The surface covered by the binder comprised one face of a helix, the strand that follows it and a nearby loop, where charged side chains lay among small hydrophobic patches. It belonged to a PepSY domain-containing protein from Alphaproteobacteria, and the binder was an antibody Fv. All structures were predicted, and every effect described here reflects a computed assessment of the interface rather than a measurement.

Target sequence: MRNVLIAAAALGLLATPTMVQAQDPVTEEQAISIAERHGMVRLKDVDREDYGWEVEGWTADGREIEVEINHDGTVREIDIDDD

Starting Fv: VH: EVQLVESGGGLVQPGGSLRLSCAASGFTFSYSITHWVRQAPGKGLEWVASIAHLSRRAYYADSVKGRFTISADTSKNTAYLQMNSLRAEDTAVYYCARPGDPRTDPGGALEYWGQGTLVTVSS VL: DIQMTQSPSSLSASVGDRVTITCRASQSIDDDLAWYQQKPGKAPKLLIYSADNLQSGVPSRFSGSRSGTDFTLTISSLQPEDFATYYCQQYFSLPYTFGQGTKVEIK

Structure prediction before any mutation:
């Protein structure tokens, strides 16, 4: 455990739960939402990986999209197949 | 039990506005997309708009862009279609529809439909 | 946009007949095609998804098939409750588009 981060968050800063994101891995729903923001309109599959999540689906124009998302919510890779 | 219920249809004059609602119940997840599909009297089906619930990204048919706005309130499990600058050709039964659980069927075919709400645009 | 050309526009058939309805996509849509049944005053009902997968609760007399961009809905032995209008729909890309519909009437 790390304790120093909490000392600055003393009390009434619970209104900024972004520190919770730094401690908690991204959830499946959050990973899907991230993929949607990158253009996915149809979900094909979502897999838990050691690094985080792999979300696969399709874009609005029917291309396959794969989004790899780290546990901290940053995008590791986006692959959109041209056809 | 999964249900979709539309409301907000009615009679309106050209240039008027209506807001349709699509209330969903029985879904166990919020990662879905809601579509509005309309059917003019005696005609076929036409996709109108879609909203991805998690990201709130919206998509529109060319025939309604700039006049219709789709939105979602995930806390109420409800999608809305705000229809402005209505025209006679917008007269139709409006359905909301959703795909089933994408984990069991990634196809996205529209498994769930509401009963439809009639919008009549007439002088 | 992807156009879905459905044929025939209507047909008359007797109970027990084999009915075939076709739908052609103007470009490749992979298997991203659904078939719906609609009765007057009711919402569409999903019959077939992904071109050939039978939706849960739909009788096995319904089947779908694909050859390239040509898709077929088959009713192997028509029943009284099957008199309705049938639509194909592509969900490969937006805008999603429907065929014009096929009305199946009693002969």
């Amino acid at each position: 455990m790390r304790n120093v981060l909490i000392a600055a968050a003393a009390l009434g800063l619970l209104a900024t739960p972004t520190m919770v994101q730094a401690q908690d891995p991204v959830t499946e729903e959050q990973a899907i939402s991230i993929a949607e923001r990158h253009g996915m309109v149809r979900l094909k599959d979502v897999d838990r990986e050691d690094y985080g999540w792999e979300v696969e689906g399709w874009t609005a124009d029917g291309r396959e999209i794969e989004v790899e998302i780290n546990h901290d919510g940053t995008v590791r890779e986006i692959d959109i197949d041209d056809d | 039990e999964v249900q979709l219920v539309e409301s907000g249809g009615g009679l309106v004059q050209p240039g008027g506005s209506l807001r349709l609602s699509c209330a969903a119940s029985g879904f166990t997840f919020s990662y879905s997309i809601t579509h509005w599909v309309r059917q003019a009297p005696g005609k076929g089906l036409e996709w109108v708009a879609s909203i991805a619930h998690l990201s709130r990204r919206a998509y529109y048919a060319d025939s309604v862009k700039g006049r219709f706005t789709i939105s979602a309130d995930t806390s109420k499990n409800t999608a809305y279609l705000q229809m402005n600058s209505l025209r006679a050709e917008d007269t139709a039964v409006y359905y909301c529809a959703r795909p089933g659980d994408p984990r069991t069927d990634p196809g996205g075919a529209l498994e769930y439909w509401g009963q439809g709400t009639l919008v009549t645009v007439s002088s | 946009d992807i156009q879905m050309t459905q044929s025939p526009s209507s047909l008359s058939a007797s109970v027990g007949d084999r009915v075939t309805i076709t739908c052609r996509a103007s470009q490749s849509i992979d298997d991203d095609l659904a078939w719906y049944q609609q009765k007057p005053g009711k919402a569409p009902k999903l019959l077939i998804y992904s071109a050939d997968n039978l939706q849960s609760g739909v009788p096995s007399r319904f089947s779908g098939s694909r050859s390239g961009t040509d898709f077929t809905l088959t009713i192997s032995s028509l029943q009284p409750e099957d008199f309705a209008t049938y639509y194909c729909q592509q969900y490969f890309s937006l805008p999603y588009t429907f065929g014009q519909g096929t009305k199946v009437e009693i002969k």

Heavy- and light-chain residues carry the prefixes H: and L:, target residues carry none, and numbering is sequential along each chain. In the starting model, the heavy chain lay along the helix from E28 to R37 and reached strand residues V41 and L43. The light chain met R42 and the loop around A60 to G62. Each variant was compared with the parent sequence, meaning the best design at that point.

The variant combining H:L54R with H:P102V ranked far worse. In the parent, H:L54 in CDR-H2 had rested against E29, I32 and S33, and H:P102 in CDR-H3 against L43. The variant could not be placed confidently, so its contacts were unknown. A charged arginine may have suited the hydrophobic I32 poorly, or losing proline may have loosened CDR-H3.

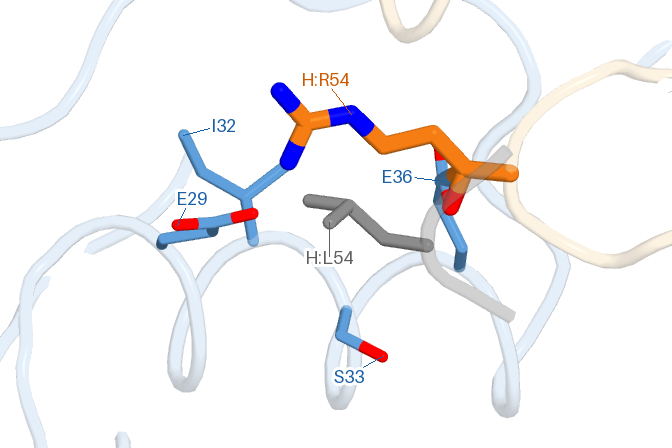
H:L54R beside E29, I32, S33 and E36, with the old side chain in gray, the new one in orange and target residues in blue. Here and below, any dashes link polar atoms that lie close in one sampled model; the discussion ignores those that don't recur across predictions.

With H:L54N and L:Y91N, computed binding went down sharply, and no reliable pose emerged. L:Y91 in CDR-L3 had packed against R42 and hydrogen-bonded to it through its backbone. Asparagine could in principle have kept that bond, but it offered little of the nonpolar surface of either tyrosine or leucine. Lost packing at one or both sites was a plausible cause.

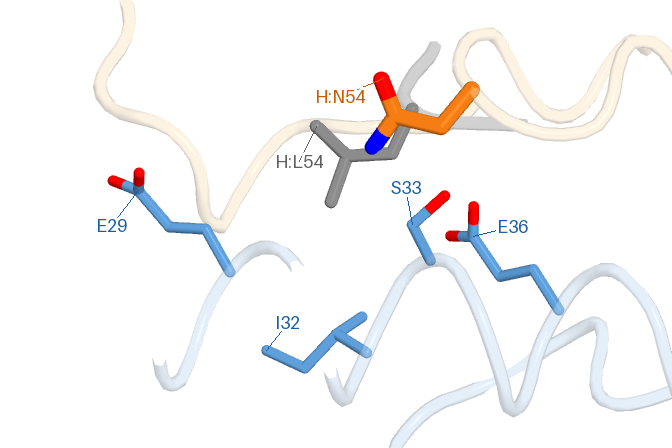
H:L54N with target residues E29, I32, S33 and E36.

Pairing H:P106D with L:L94W left the ranking about the same. The CDR-H3 proline had lain against K44, whereas the aspartate only grazed R42 and L43. In CDR-L3, tryptophan preserved the packing and the backbone-to-backbone hydrogen bond that leucine had made with A60, and also reached V41. The site evidently had room for a larger ring, although the pair brought no net gain.

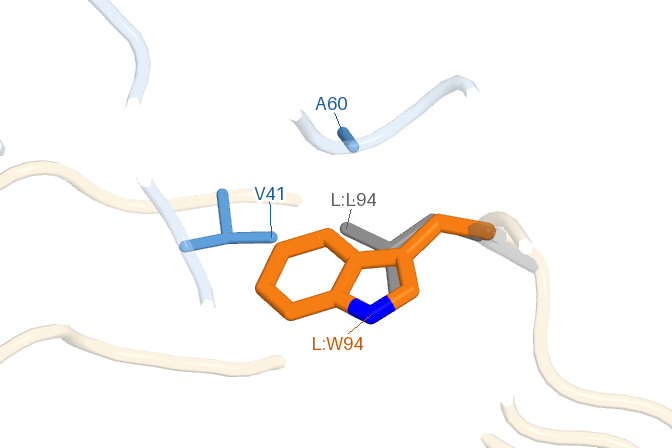
L:L94W with target residues V41 and A60.

H:S55R together with L:F92Y ranked much lower. H:S55 in CDR-H2 had sat against E36, hydrogen-bonding through both its side chain and its backbone, while L:F92 in CDR-L3 had covered G62. The variant's pose was too uncertain to interpret. Arginine might seem a natural partner for glutamate, but it may have been too long for this close approach, and the added tyrosine hydroxyl could also have contributed.

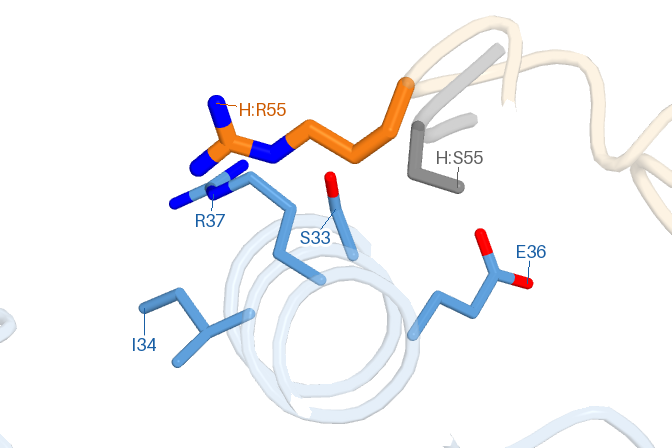
H:S55R, superimposed on the parent pose, near S33, E36 and R37.

The single substitution H:Y31G was expected to hurt binding greatly. This CDR-H1 tyrosine had spanned I32 on the helix and L43 on the strand, and without it the model found no dependable placement. Glycine removed the whole side chain and made the backbone more flexible, so the ring's coverage of this hydrophobic patch probably helped anchor the Fv.

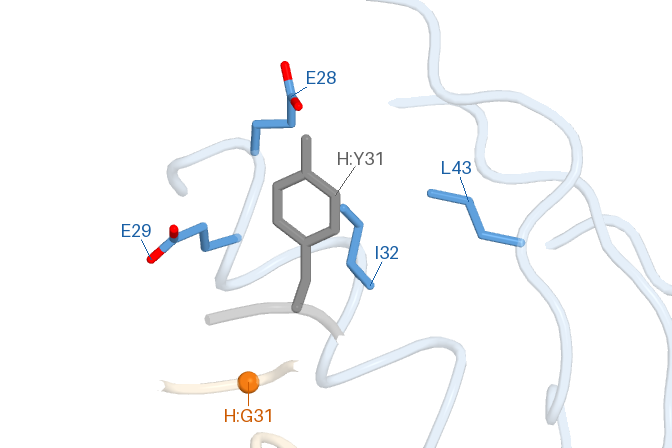
H:Y31G, superimposed on the parent pose, near E28, E29, I32 and L43.

Computed binding was essentially unchanged by H:G107V with L:S93R, although the pose shifted. The CDR-H3 glycine had only brushed R42, and valine made no consistent target contact. In CDR-L3, arginine lay against D61 as serine had done, but the opposite charges yielded no salt bridge in the model.

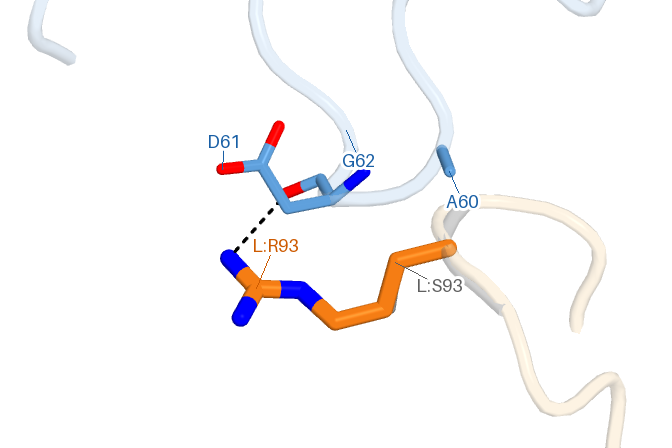
L:S93R near A60, D61 and G62, with the parent superimposed on the variant pose.

The variant carrying H:A52L ranked far better and became the parent sequence. Alanine at this CDR-H2 position had scarcely reached E36, whereas leucine packed against both E36 and V41. The larger side chain apparently filled a gap between helix and strand, where the valine and the methylene groups of the glutamate offered nonpolar surface.

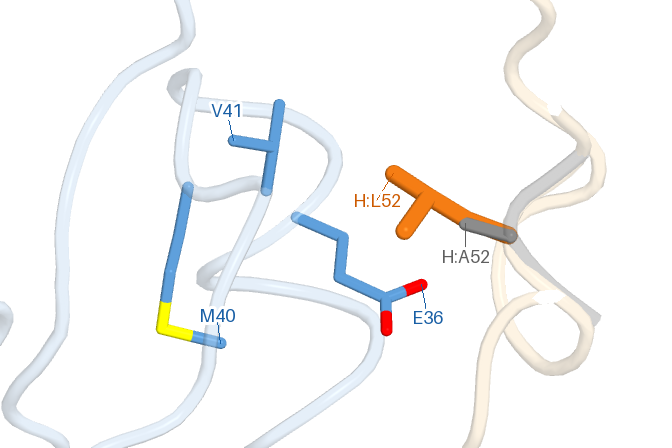
H:A52L near E36, M40 and V41, with the parent superimposed on the variant pose.

Computed binding went up with H:I33V and H:P99E, and both were carried forward. In CDR-H1, valine remained as marginal a neighbor of V41 as isoleucine had been. In CDR-H3, proline had made no lasting target contact, and glutamate came only just within reach of R42. A negative charge near that arginine may have been favorable, but such faint contacts did not explain the gain or reveal which substitution produced it.

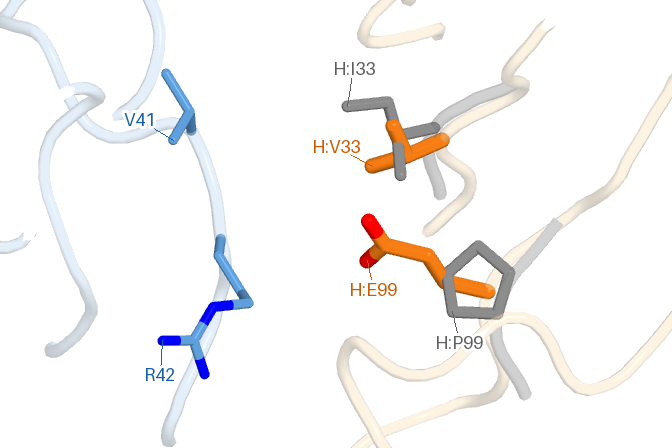
H:I33V and H:P99E with target residues V41 and R42.

Introducing H:L52N and L:L94I gave a far lower rank and a different pose. Asparagine lost the leucine's packing on V41 and kept only a glancing contact with E36. L:I94 lay far from the A60 site that L:L94 had occupied, instead packing against E29 and Q30 and making a backbone hydrogen bond to Q30. The result was consistent with a need for nonpolar bulk at H:52, although the branched isoleucine might also have disturbed CDR-L3.

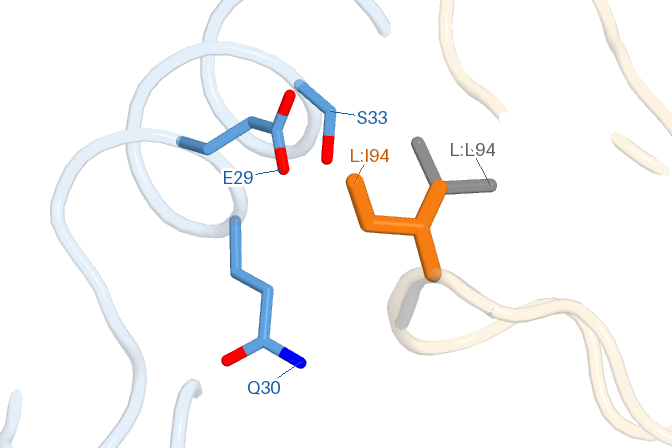
L:L94I near E29, Q30 and S33, with the parent superimposed on the variant pose.

H:L52R combined with H:S55W was expected to hurt severely, and the complex could not be modelled with confidence. The substitutions replaced both the leucine that packed on E36 and V41 and the serine that hydrogen-bonded to E36. Two large side chains around the same glutamate probably crowded CDR-H2 against the helix.

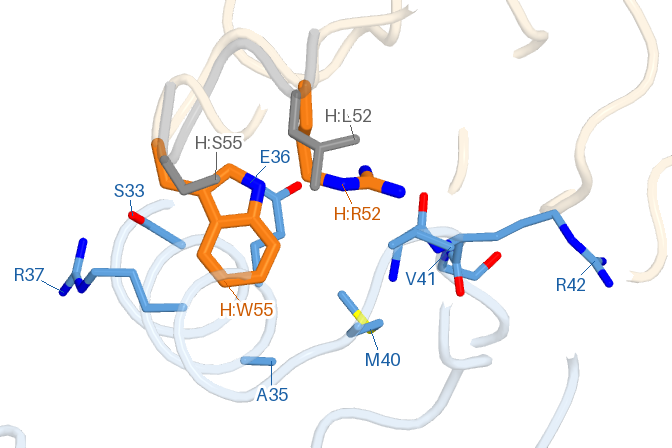
H:S55W and H:L52R, superimposed on the parent pose, near S33, E36, R37 and V41.

A variant with H:S30T and L:F92W ranked far below the parent. H:S30 in CDR-H1 had packed against E29 and hydrogen-bonded to it, and L:F92 had lain on G62. Both substitutions preserved the general chemistry while adding bulk, yet no trustworthy pose remained. At least one site may have had little spare room, though it was unclear which.

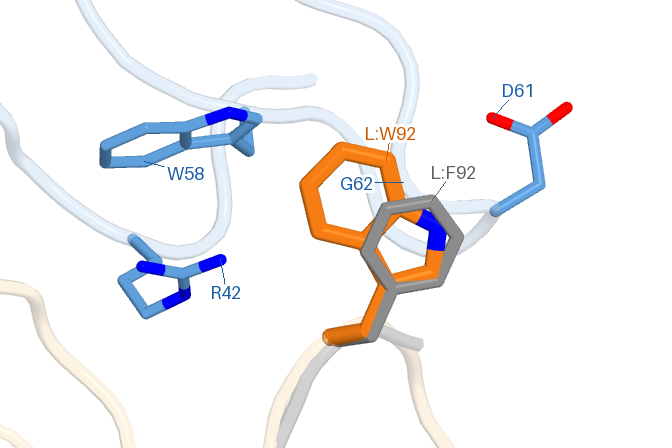
L:F92W, superimposed on the parent pose, near R42, W58, D61 and G62.

For H:S30R with L:Y96E, computed binding went down steeply. Arginine replaced the serine's hydrogen bond to E29 with a salt bridge, and the CDR-L3 glutamate formed another with R42, which tyrosine had hardly contacted. However, the pose shifted. H:L52 lost E36, and H:L54 lost both its packing on E29 and its backbone hydrogen bond to S33. New packing of H:V33 and H:L52 on R42, and of H:L54 on E36, did not compensate. The two ion pairs seemed to have come at the cost of the fit along the helix.

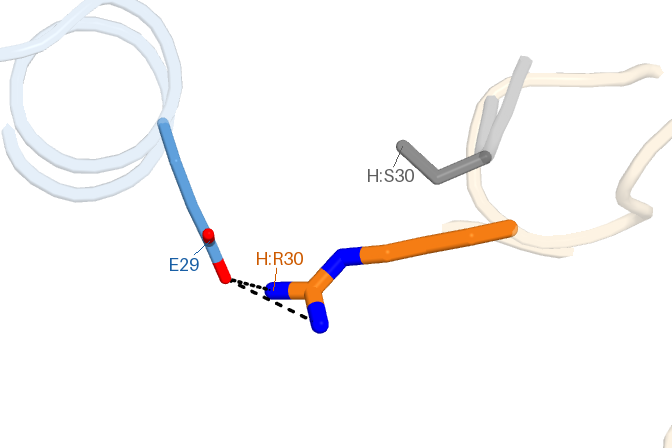
H:S30R beside E29, with the parent superimposed on the variant pose.

The combination of H:R57V and L:D32F ranked higher and was adopted as the parent sequence. In CDR-H2, arginine had by then been hydrogen-bonded to the backbone of E36, whereas valine packed against R37, and nearby H:S55 gained contact with S33. In CDR-L1, phenylalanine exchanged the aspartate's salt bridge with R42 for packing on both R42 and W58. An aromatic ring can lie favorably against both arginine and tryptophan, and removing H:R57 may also have eased repulsion from R37.

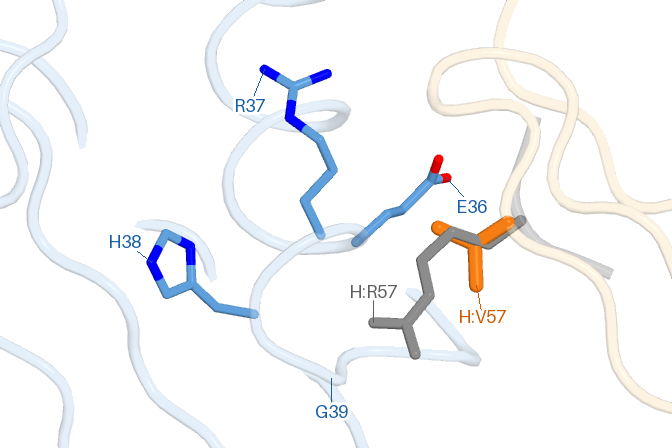
H:R57V with target residues E36, R37, H38 and G39.

Reverting one of these positions with L:F32D ranked far worse. The ring's contacts with R42 and W58 were forfeited, and the Fv no longer settled into a credible pose. Aspartate had supported a salt bridge while H:R57 was present, so the result showed a strong preference for phenylalanine alongside H:V57, without establishing what it would have contributed alone.

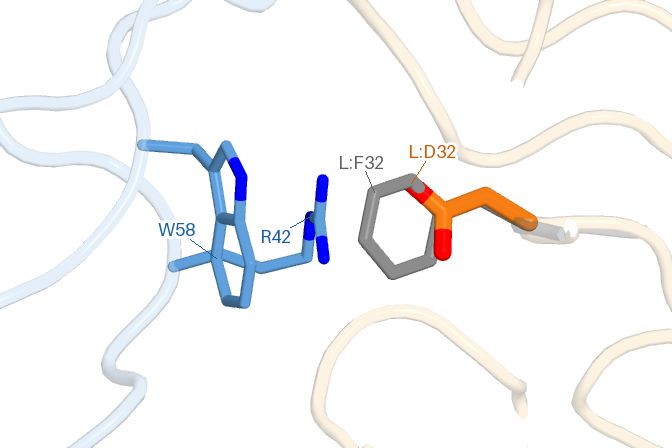
L:F32D, superimposed on the parent pose, near R42 and W58.

H:P106S made no appreciable difference to the ranking. In this parent the proline no longer held a stable contact with the target, and serine made none either. This part of CDR-H3 appeared to lie at the tolerant edge of the interface, in keeping with the earlier aspartate variant.

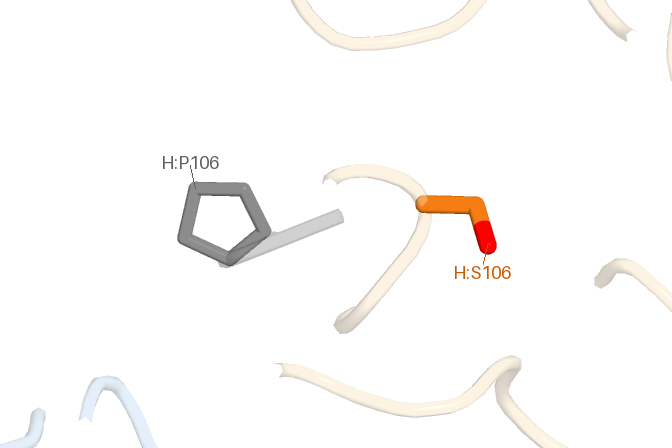
H:P106S, with the parent superimposed on the variant pose and no target residue near enough to be drawn.

When H:Y31H was combined with L:F32D, computed binding went far down and the pose was unresolved. H:Y31 had packed on I32 and L43 and hydrogen-bonded to the L43 backbone, while L:F32 had covered R42 and W58. A smaller, more polar histidine might have filled the tyrosine's role poorly, but L:F32D alone had already caused a large loss, so histidine could not be judged.

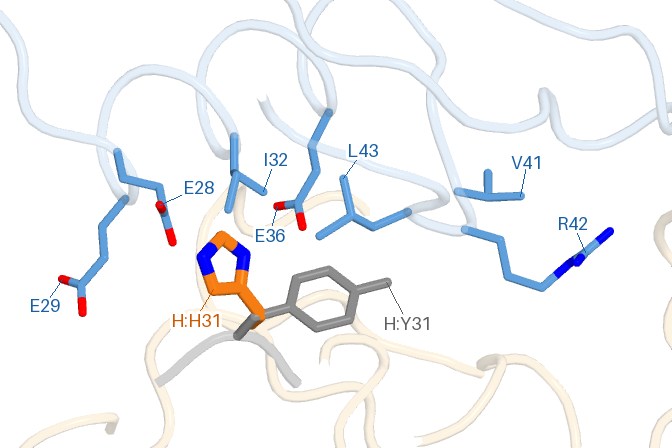
H:Y31H, superimposed on the parent pose, near I32, V41, R42 and L43.

The best design overall carried H:I33V, H:A52L, H:R57V, H:P99E and L:D32F. It ranked far better than the starting Fv, and its interface was predicted with confidence.

Final Fv: VH: EVQLVESGGGLVQPGGSLRLSCAASGFTFSYSVTHWVRQAPGKGLEWVASILHLSRVAYYADSVKGRFTISADTSKNTAYLQMNSLRAEDTAVYYCAREGDPRTDPGGALEYWGQGTLVTVSS VL: DIQMTQSPSSLSASVGDRVTITCRASQSIDDFLAWYQQKPGKAPKLLIYSADNLQSGVPSRFSGSRSGTDFTLTISSLQPEDFATYYCQQYFSLPYTFGQGTKVEIK

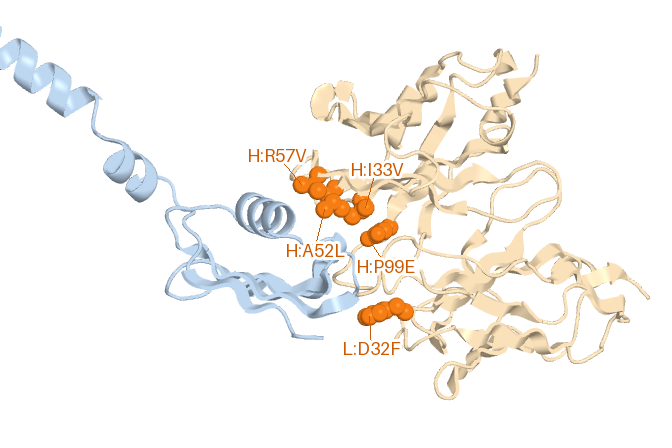
The final complex, with the target in pale blue, the binder in pale orange and side chains that differ from the start as orange spheres.

Taken together, the predictions favored nonpolar coverage of this charged surface. The clearest preferences, each supported by a single substitution, were for tyrosine at H:31 across I32 and L43, leucine at H:52 between E36 and V41, and phenylalanine at L:32 against R42 and W58, the last in the presence of H:V57. Less direct evidence, from paired substitutions, favored keeping leucine at H:54 on the helix, small serines at H:30 and H:55 to hydrogen-bond with E29 and E36, and the existing aromatic residues at L:91 and L:92 against R42 and G62. The best model also retained the backbone bond from L:94 to A60 and the salt bridge from H:R103 to E28, although the latter was never tested. H:106, H:107 and L:93 appeared comparatively permissive.

The predictions argued against removing the anchoring rings, putting polar side chains in place of the CDR-H2 leucines, or enlarging the serines that faced the helix. They also gave little support to simply matching each target charge with its opposite, since added salt bridges did not make up for disturbed packing.